# Fitting a nanobody to a polysaccharide biosynthesis domain-containing protein

A surface that mixes hydrophobic and charged side chains sets a binder two tasks: cover the nonpolar groups, and compensate any polar group that loses its water. This largely helical site on a eukaryotic polysaccharide biosynthesis domain-containing protein posed that problem for a 112-residue nanobody.

Target sequence: MAMRLPSADELEQLEDIEKQWAVKAMHHAETYFKLISAIDPRQLRLTNIDDEILKDFEETFPEIDVVHLDEEQFKSPAGKEKWRNFVNKYEKRVNEFNFGSLIRIDCREDYTEQNTMFGVRMQFYAIEIARNKKGLNDSLRQKK

Starting nanobody: EVQLVESGGGLVQAGGSLRLSCVASGITLSNYLMAWYRQPPGNERDWVATIQGSSTTYADSVKGRFTVSRDNAKNTLYLQMNSLEPEDTATYYCWDFAWDIWGQGTLVTVSS

Backbone model:
Amino acid sequence: MAMRLPSADELEQLEDIEKQWAVKAMHHAETYFKLISAIDPRQLRLTNIDDEILKDFEETFPEIDVVHLDEEQFKSPAGKEKWRNFVNKYEKRVNEFNFGSLIRIDCREDYTEQNTMFGVRMQFYAIEIARNKKGLNDSLRQKK
Amino acid sequence: EVQLVESGGGLVQAGGSLRLSCVASGITLSNYLMAWYRQPPGNERDWVATIQGSSTTYADSVKGRFTVSRDNAKNTLYLQMNSLEPEDTATYYCWDFAWDIWGQGTLVTVSS
């Protein structure tokens, strides 16, 4: 189905649904951000199969820049199909694989409204495992 | 490969009840935010109800009359519609927020 511009009423309804999704995911994001701000993110394990997830992610999405995410690679019809297929592989292997999650767009910044994207837990794991292992979250441990 | 298929629509008299079903294949519905929308003839799609986990919300026009639920074992979303009115006449769609997947719809016609 080709993408079309939503009506003004459809835009308002979509924003409300995004807020509902965000409310369920905000506690997880707050807990996670406190954790990577307090301990060495390179040592953090997010799942019991982080190495497998990272390898699969890098093979499946070599085009994704984890420093600053391109939302089109997640939200376009083609992006959603590719990500859905990735996520579904982990249904029996990762607890909470499809829970709602918030994902930072720029790894150097906090969960602000402009720096937050909606997603599912397996997308969050793939991105944050990569960020942590590459040292891209190290600066978040700064004192302030 | 991934499909949402609605069923259970039909012709019903005002004051009657219907239960719509949305069966998913290729995707497990549990934990996803799912919604029902409806499109009255010649009009735009309107939000009806949302379910995420055990949390439900409803449009004011259907509150108290419609109930959304989910059966994870059958991978099926339901919309129980009671006290139907002619204004409820529409094609009803189920929708997955995370992946923007729509069903093809099921027609409900409420006669006065």

All structures and binding effects were computed rather than measured, and may be mistaken. Each variant was made from and compared with the template, the best design up to that point. Numbering is sequential along each chain and follows no antibody scheme.

## 1. S55G

The S55G variant was predicted to bind the target about equally. Ser55, in the binder's CDR2, only grazed target Lys24, and glycine made no lasting contact, so the hydroxyl probably contributed little. The template was kept.

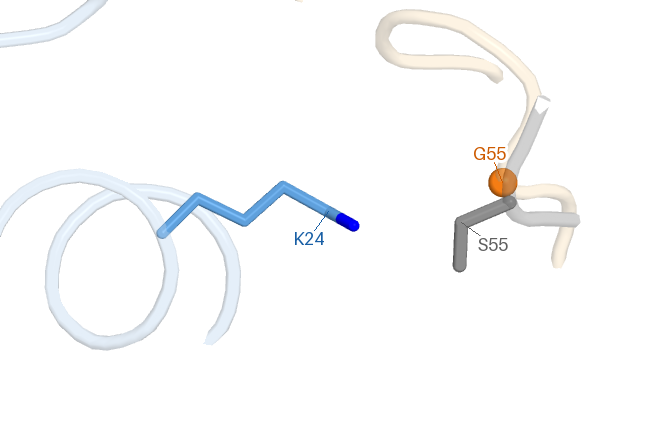
S55G beside target Lys24, with the old side chain in gray, the new residue in orange and the target in blue. Dashes in these pictures mark polar contacts in a single prediction; the description keeps to bonds found in a majority of the models.

## 2. L33I

The L33I variant showed reduced binding in the prediction. Leu33 in CDR1 lay against target Ile17, Gln20 and Trp21; isoleucine lost Gln20. Binder Tyr32, Tyr37 and Glu44 also lost their respective contacts with target Val120, Ile17 and Ser7. Branching closer to the backbone may have changed how the nanobody sat, and the mutation was dropped.

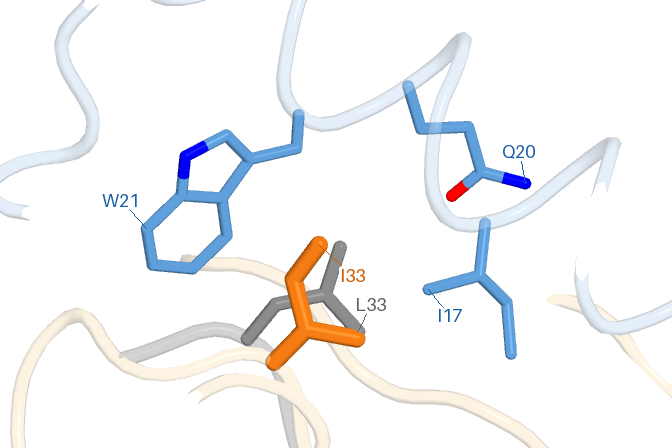
L33I with target Ile17, Gln20 and Trp21.

## 3. S30A

Taken on its own, S30A appeared binding-neutral in the model. This CDR1 residue hydrogen-bonded to target Asn98 through its backbone, which alanine could do just as serine had. The template retained Ser30.

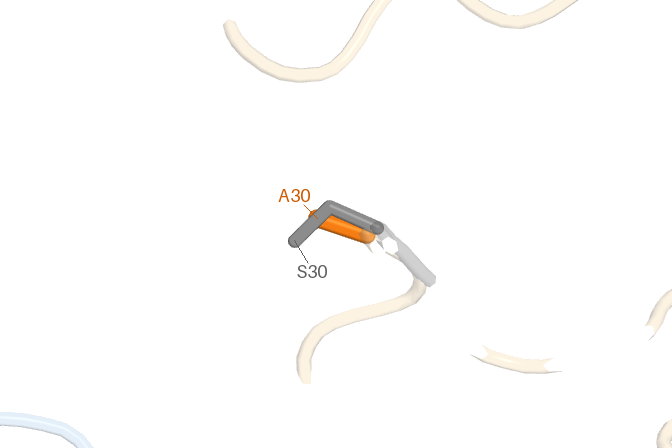
S30A, with no target residue near enough to be drawn.

## 4. S55K

For the S55K variant, the interface was predicted to bind far worse. Serine's marginal contact with target Lys24 gave way to a lysine with no steady partner. Binder Tyr32 also left target Val120, and binder Trp47 lost its backbone hydrogen bond to target Gln13. Since glycine had been tolerated here, repulsion between the lysines was a likelier cause than the missing serine. The variant was discarded.

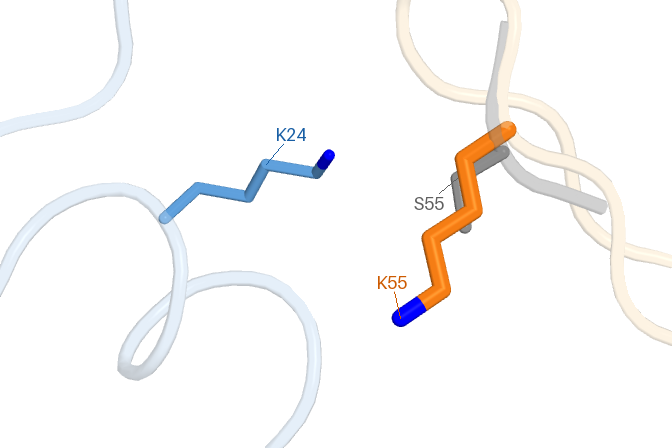
S55K near target Lys24.

## 5. T28I, N31S and Y32V

The variant combining T28I, N31S and Y32V was expected to bind the target much more weakly. In the template's CDR1, Thr28 hydrogen-bonded to target Glu91, Asn31 bonded to target Asn98 and touched Phe99, and Tyr32 rested against target Asn98 and Val120. The variant could not be placed reliably, so its contacts were unknown and no single mutation could be blamed. None was kept.

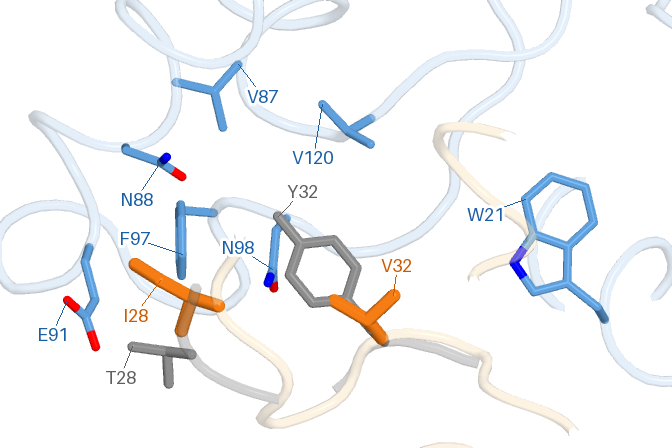
Y32V and T28I, with target residues including Glu91, Phe97, Asn98 and Val120.

## 6. Y32K

The Y32K variant showed sharply reduced predicted binding. A flexible, charged chain replaced the CDR1 ring that had covered target Asn98 and Val120, and the model gave no trustworthy arrangement of the complex. Lysine was plausibly a poor match for this partly nonpolar patch. Tyr32 stayed.

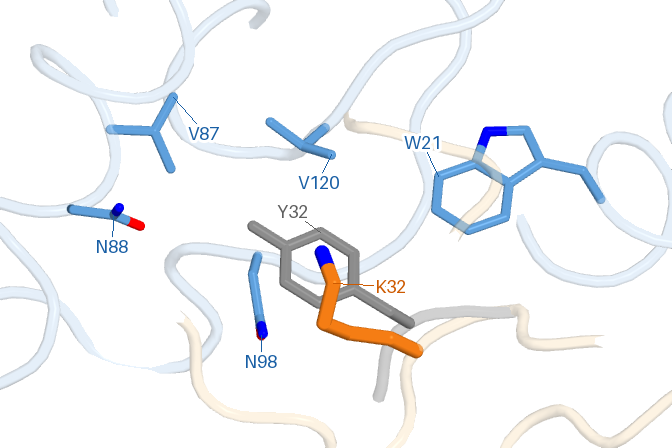
Y32K laid onto the template's pose, near target Trp21, Val87, Asn88, Asn98 and Val120.

## 7. S30R, G53E and S55D

Taken together, S30R, G53E and S55D appeared to favor binding in the model. In CDR1, Arg30 kept the backbone bond to target Asn98 and added a salt bridge to Glu91, which lost its hydrogen bond from binder Thr28. In CDR2, Asp55 formed a salt bridge with target Lys24, which serine had only brushed. Position 53 had no steady contact before or after.

Charge pairing was a reasonable explanation, consistent with the S55K result, although no mutation was tested alone. This variant became the template.

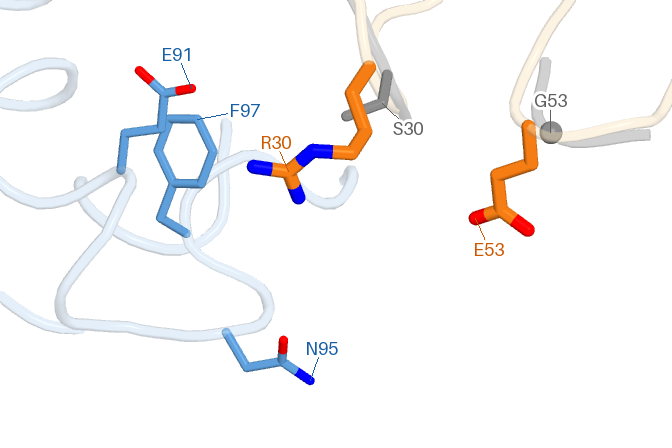
S30R and G53E, with target Glu91, Asn95 and Phe97.

## 8. F97L

For the F97L variant, the modelled interface bound about as well as before. Binder Phe97, in CDR3, contacted target Ile17, Glu18 and Trp21, whereas leucine reached only Trp21. New packing of binder Trp47 against target Ile17, and binder Gln52 against target Trp21, may have offset the loss. The template was unchanged.

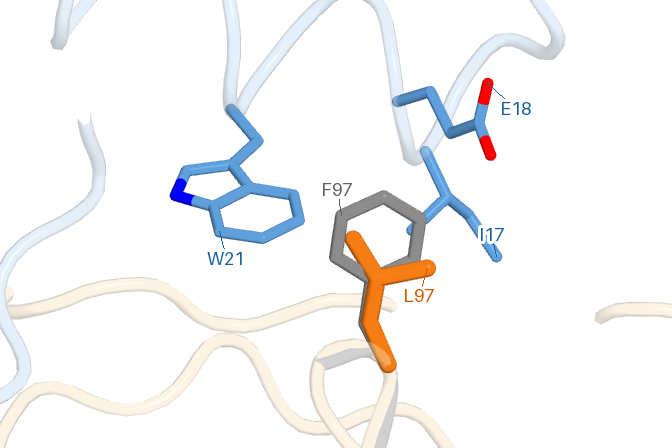
F97L with target Ile17, Glu18 and Trp21.

## 9. Y32L, F97N and W99E

The variant carrying Y32L, F97N and W99E was predicted to bind far worse. It removed aromatic rings from both CDR1 and CDR3. Tyr32 had met target Asn98, binder Phe97 had met target Ile17, Glu18 and Trp21, and Trp99 had nestled among target Lys80, Trp83, Arg84, Val87, Val120 and Gln123.

No dependable binding geometry emerged. Losing so much packing surface probably mattered, but the individual effects could not be separated. All three mutations were dropped.

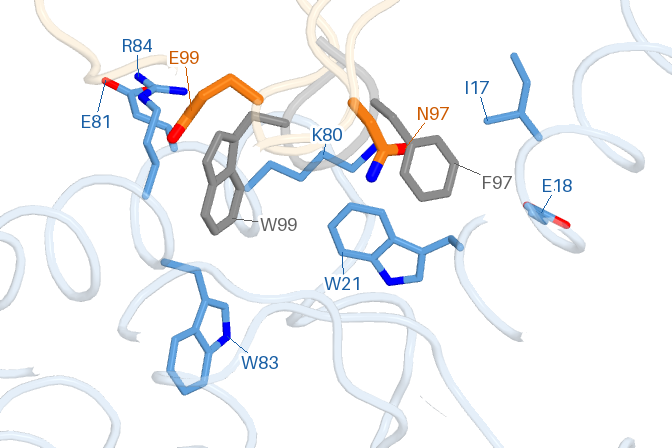
W99E and F97N laid onto the template's pose, with target residues including Glu18, Trp21, Lys80, Trp83 and Arg84.

## 10. F97Y

The F97Y variant showed improved computed binding. Tyrosine preserved the ring's contacts with target Glu18 and Trp21, exchanged Ile17 for Leu14, and added a hydrogen bond to Glu18. A ring tipped with a hydroxyl seemed well suited to a carboxylate bordered by hydrophobic residues. Tyr97 entered the template.

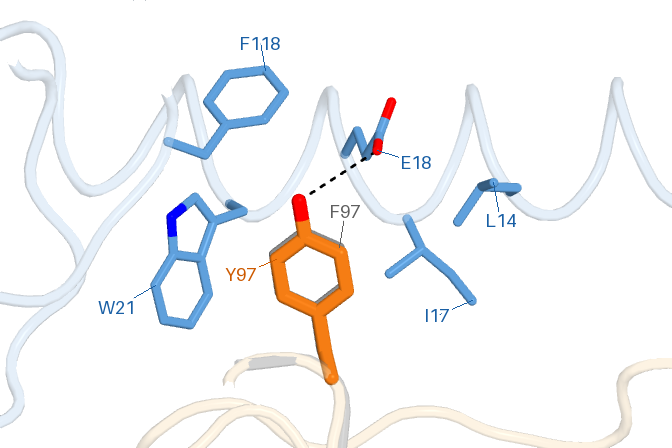
F97Y among target Leu14, Ile17, Glu18, Trp21 and Phe118.

## 11. L33N

On its own, L33N was predicted to favor binding. Leucine had touched target Ile17 and Trp21, and asparagine kept only Trp21. However, binder Thr50 now packed against both, and binder Gln52 hydrogen-bonded to the backbone of Trp21, while binder Thr57 let go of target Gln20.

The smaller residue may have allowed CDR2 to settle against this helix, a change not seen with isoleucine. Asn33 was carried forward.

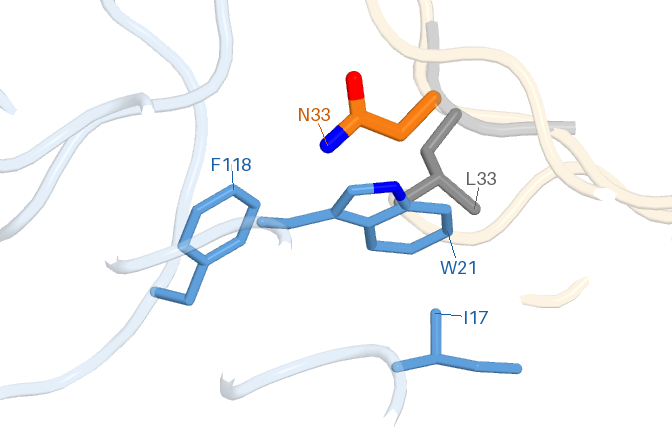
L33N with target Ile17, Trp21 and Phe118.

## 12. Y97L

For the Y97L variant, the interface was computed to bind far worse. Binder Tyr97 contacted target Leu14, Glu18, Trp21 and Phe118; leucine kept only Trp21 and Phe118 and could not hydrogen-bond to Glu18. Leucine had earlier matched phenylalanine, which suggested that the hydroxyl was the important loss. The template kept tyrosine.

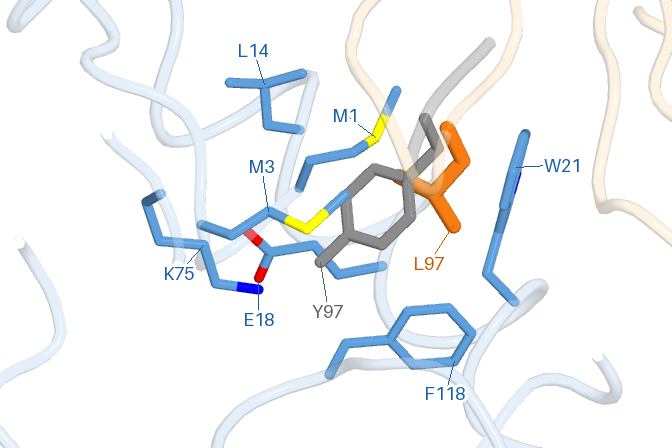
Y97L, with target residues including Leu14, Glu18, Trp21 and Phe118.

## 13. Y97F

The Y97F variant was expected to bind the target far less well. Phenylalanine still lay against target Glu18, Trp21 and Phe118, but the Glu18 hydrogen bond and the Leu14 contact disappeared. Because only the hydroxyl was removed, this was direct support for its role in the model. The reversion was not adopted.

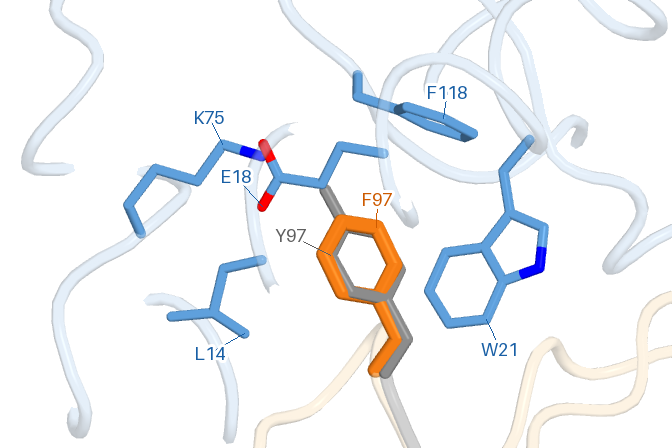
Y97F with target Leu14, Glu18, Trp21, Lys75 and Phe118.

## 14. E53G, T57V and Y97F

The variant with E53G, T57V and Y97F showed greatly reduced predicted binding. In the template's CDR2, Glu53 by now touched target Phe99 and Thr57 scarcely reached target Gln20, while Tyr97 in CDR3 bonded to target Glu18. The variant's placement was too uncertain to assign new contacts. Y97F alone had already caused a large drop, so little could be inferred about the other mutations. The template stood.

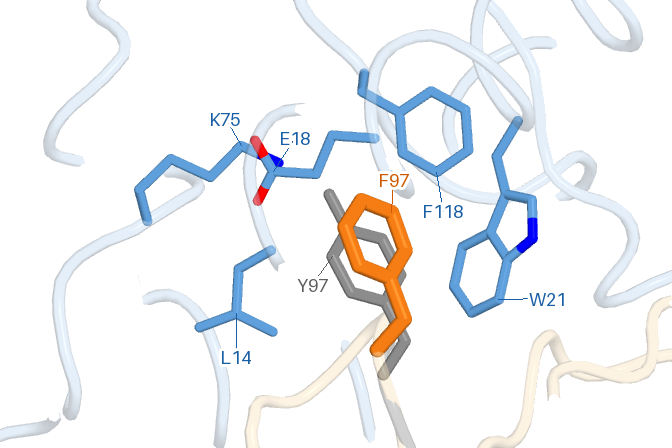
The Y97F mutation of this variant, with target Leu14, Glu18, Trp21, Lys75 and Phe118.

## 15. T28H, Y32Q and D100S

As a set, T28H, Y32Q and D100S appeared to disfavor binding in the prediction. In CDR1, His28 kept threonine's contact with target Glu91 but lost target Phe97, and Gln32 added a hydrogen bond to its contact with target Asn98. In CDR3, Ser100 hydrogen-bonded to target Lys80, where aspartate had packed.

Binder Arg30 gained bonds to the target backbone at Glu91 and Asn95, while binder Tyr97 lost target Leu14. The extra hydrogen bonds brought no net benefit, and the contacts did not clearly explain why. The variant was set aside.

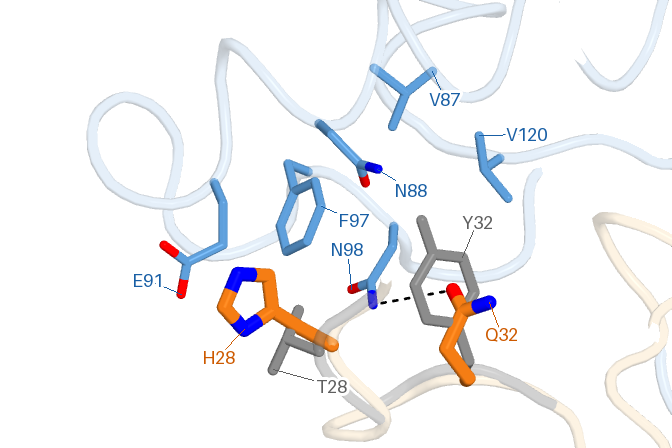
T28H and Y32Q, with target residues including Glu91, Phe97, Asn98 and Val120.

## 16. Y97M

For the Y97M variant, the modelled interface bound much worse. Methionine reached target Glu18, Trp21 and Phe118 but lacked tyrosine's hydrogen bond and Leu14 contact. Binder framework residues Asp46 and Trp47 also lost their bonds to target Gln13, and binder Thr50 left target Ile17. Nonpolar bulk again seemed an inadequate substitute, and Tyr97 remained.

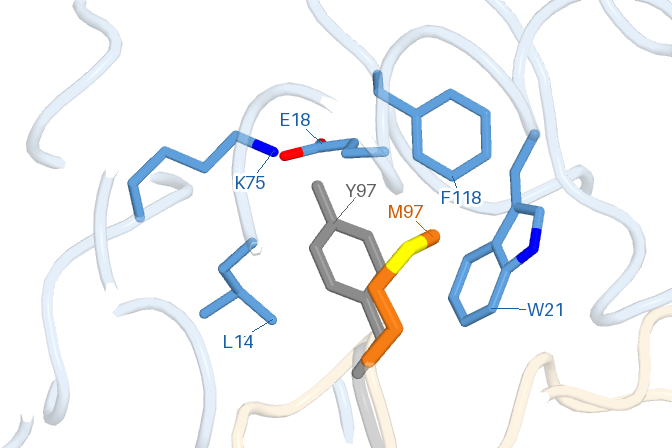
Y97M with target Leu14, Glu18, Trp21, Lys75 and Phe118.

## The final design and the target's preferences

The best design was variant 11, carrying S30R, L33N, G53E, S55D and F97Y. It was predicted to bind far better than the starting nanobody, with a confidently modelled interface.

Final nanobody: EVQLVESGGGLVQAGGSLRLSCVASGITLRNYNMAWYRQPPGNERDWVATIQESDTTYADSVKGRFTVSRDNAKNTLYLQMNSLEPEDTATYYCWDYAWDIWGQGTLVTVSS

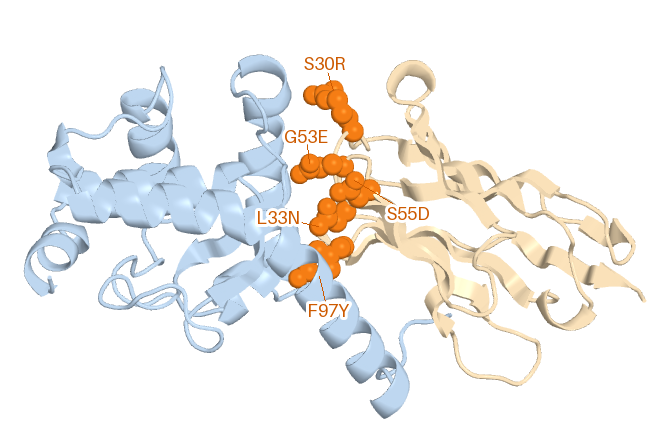
The final complex, with the target in pale blue, the binder in pale orange and side chains that differ from the start as orange spheres.

The predictions most clearly favored tyrosine at binder position 97, with its ring against target Leu14, Trp21 and Phe118 and a hydrogen bond to Glu18. Nearby, position 33 did best with a compact asparagine, alongside binder Thr50 and Gln52 on target Trp21. Complementary charges were favored as a group, with binder Arg30 facing target Glu91 and binder Asp55 facing target Lys24; the accompanying Glu53 had no separately established benefit.

The predictions also supported keeping binder Tyr32 against target Asn98 and binder Trp99 in the patch around target Trp83 and Val87, although Trp99 was changed only in combination. They argued against lysine at binder position 32 or 55, isoleucine at 33, and exchanging Tyr97 for a side chain that could pack but could not hydrogen-bond to target Glu18.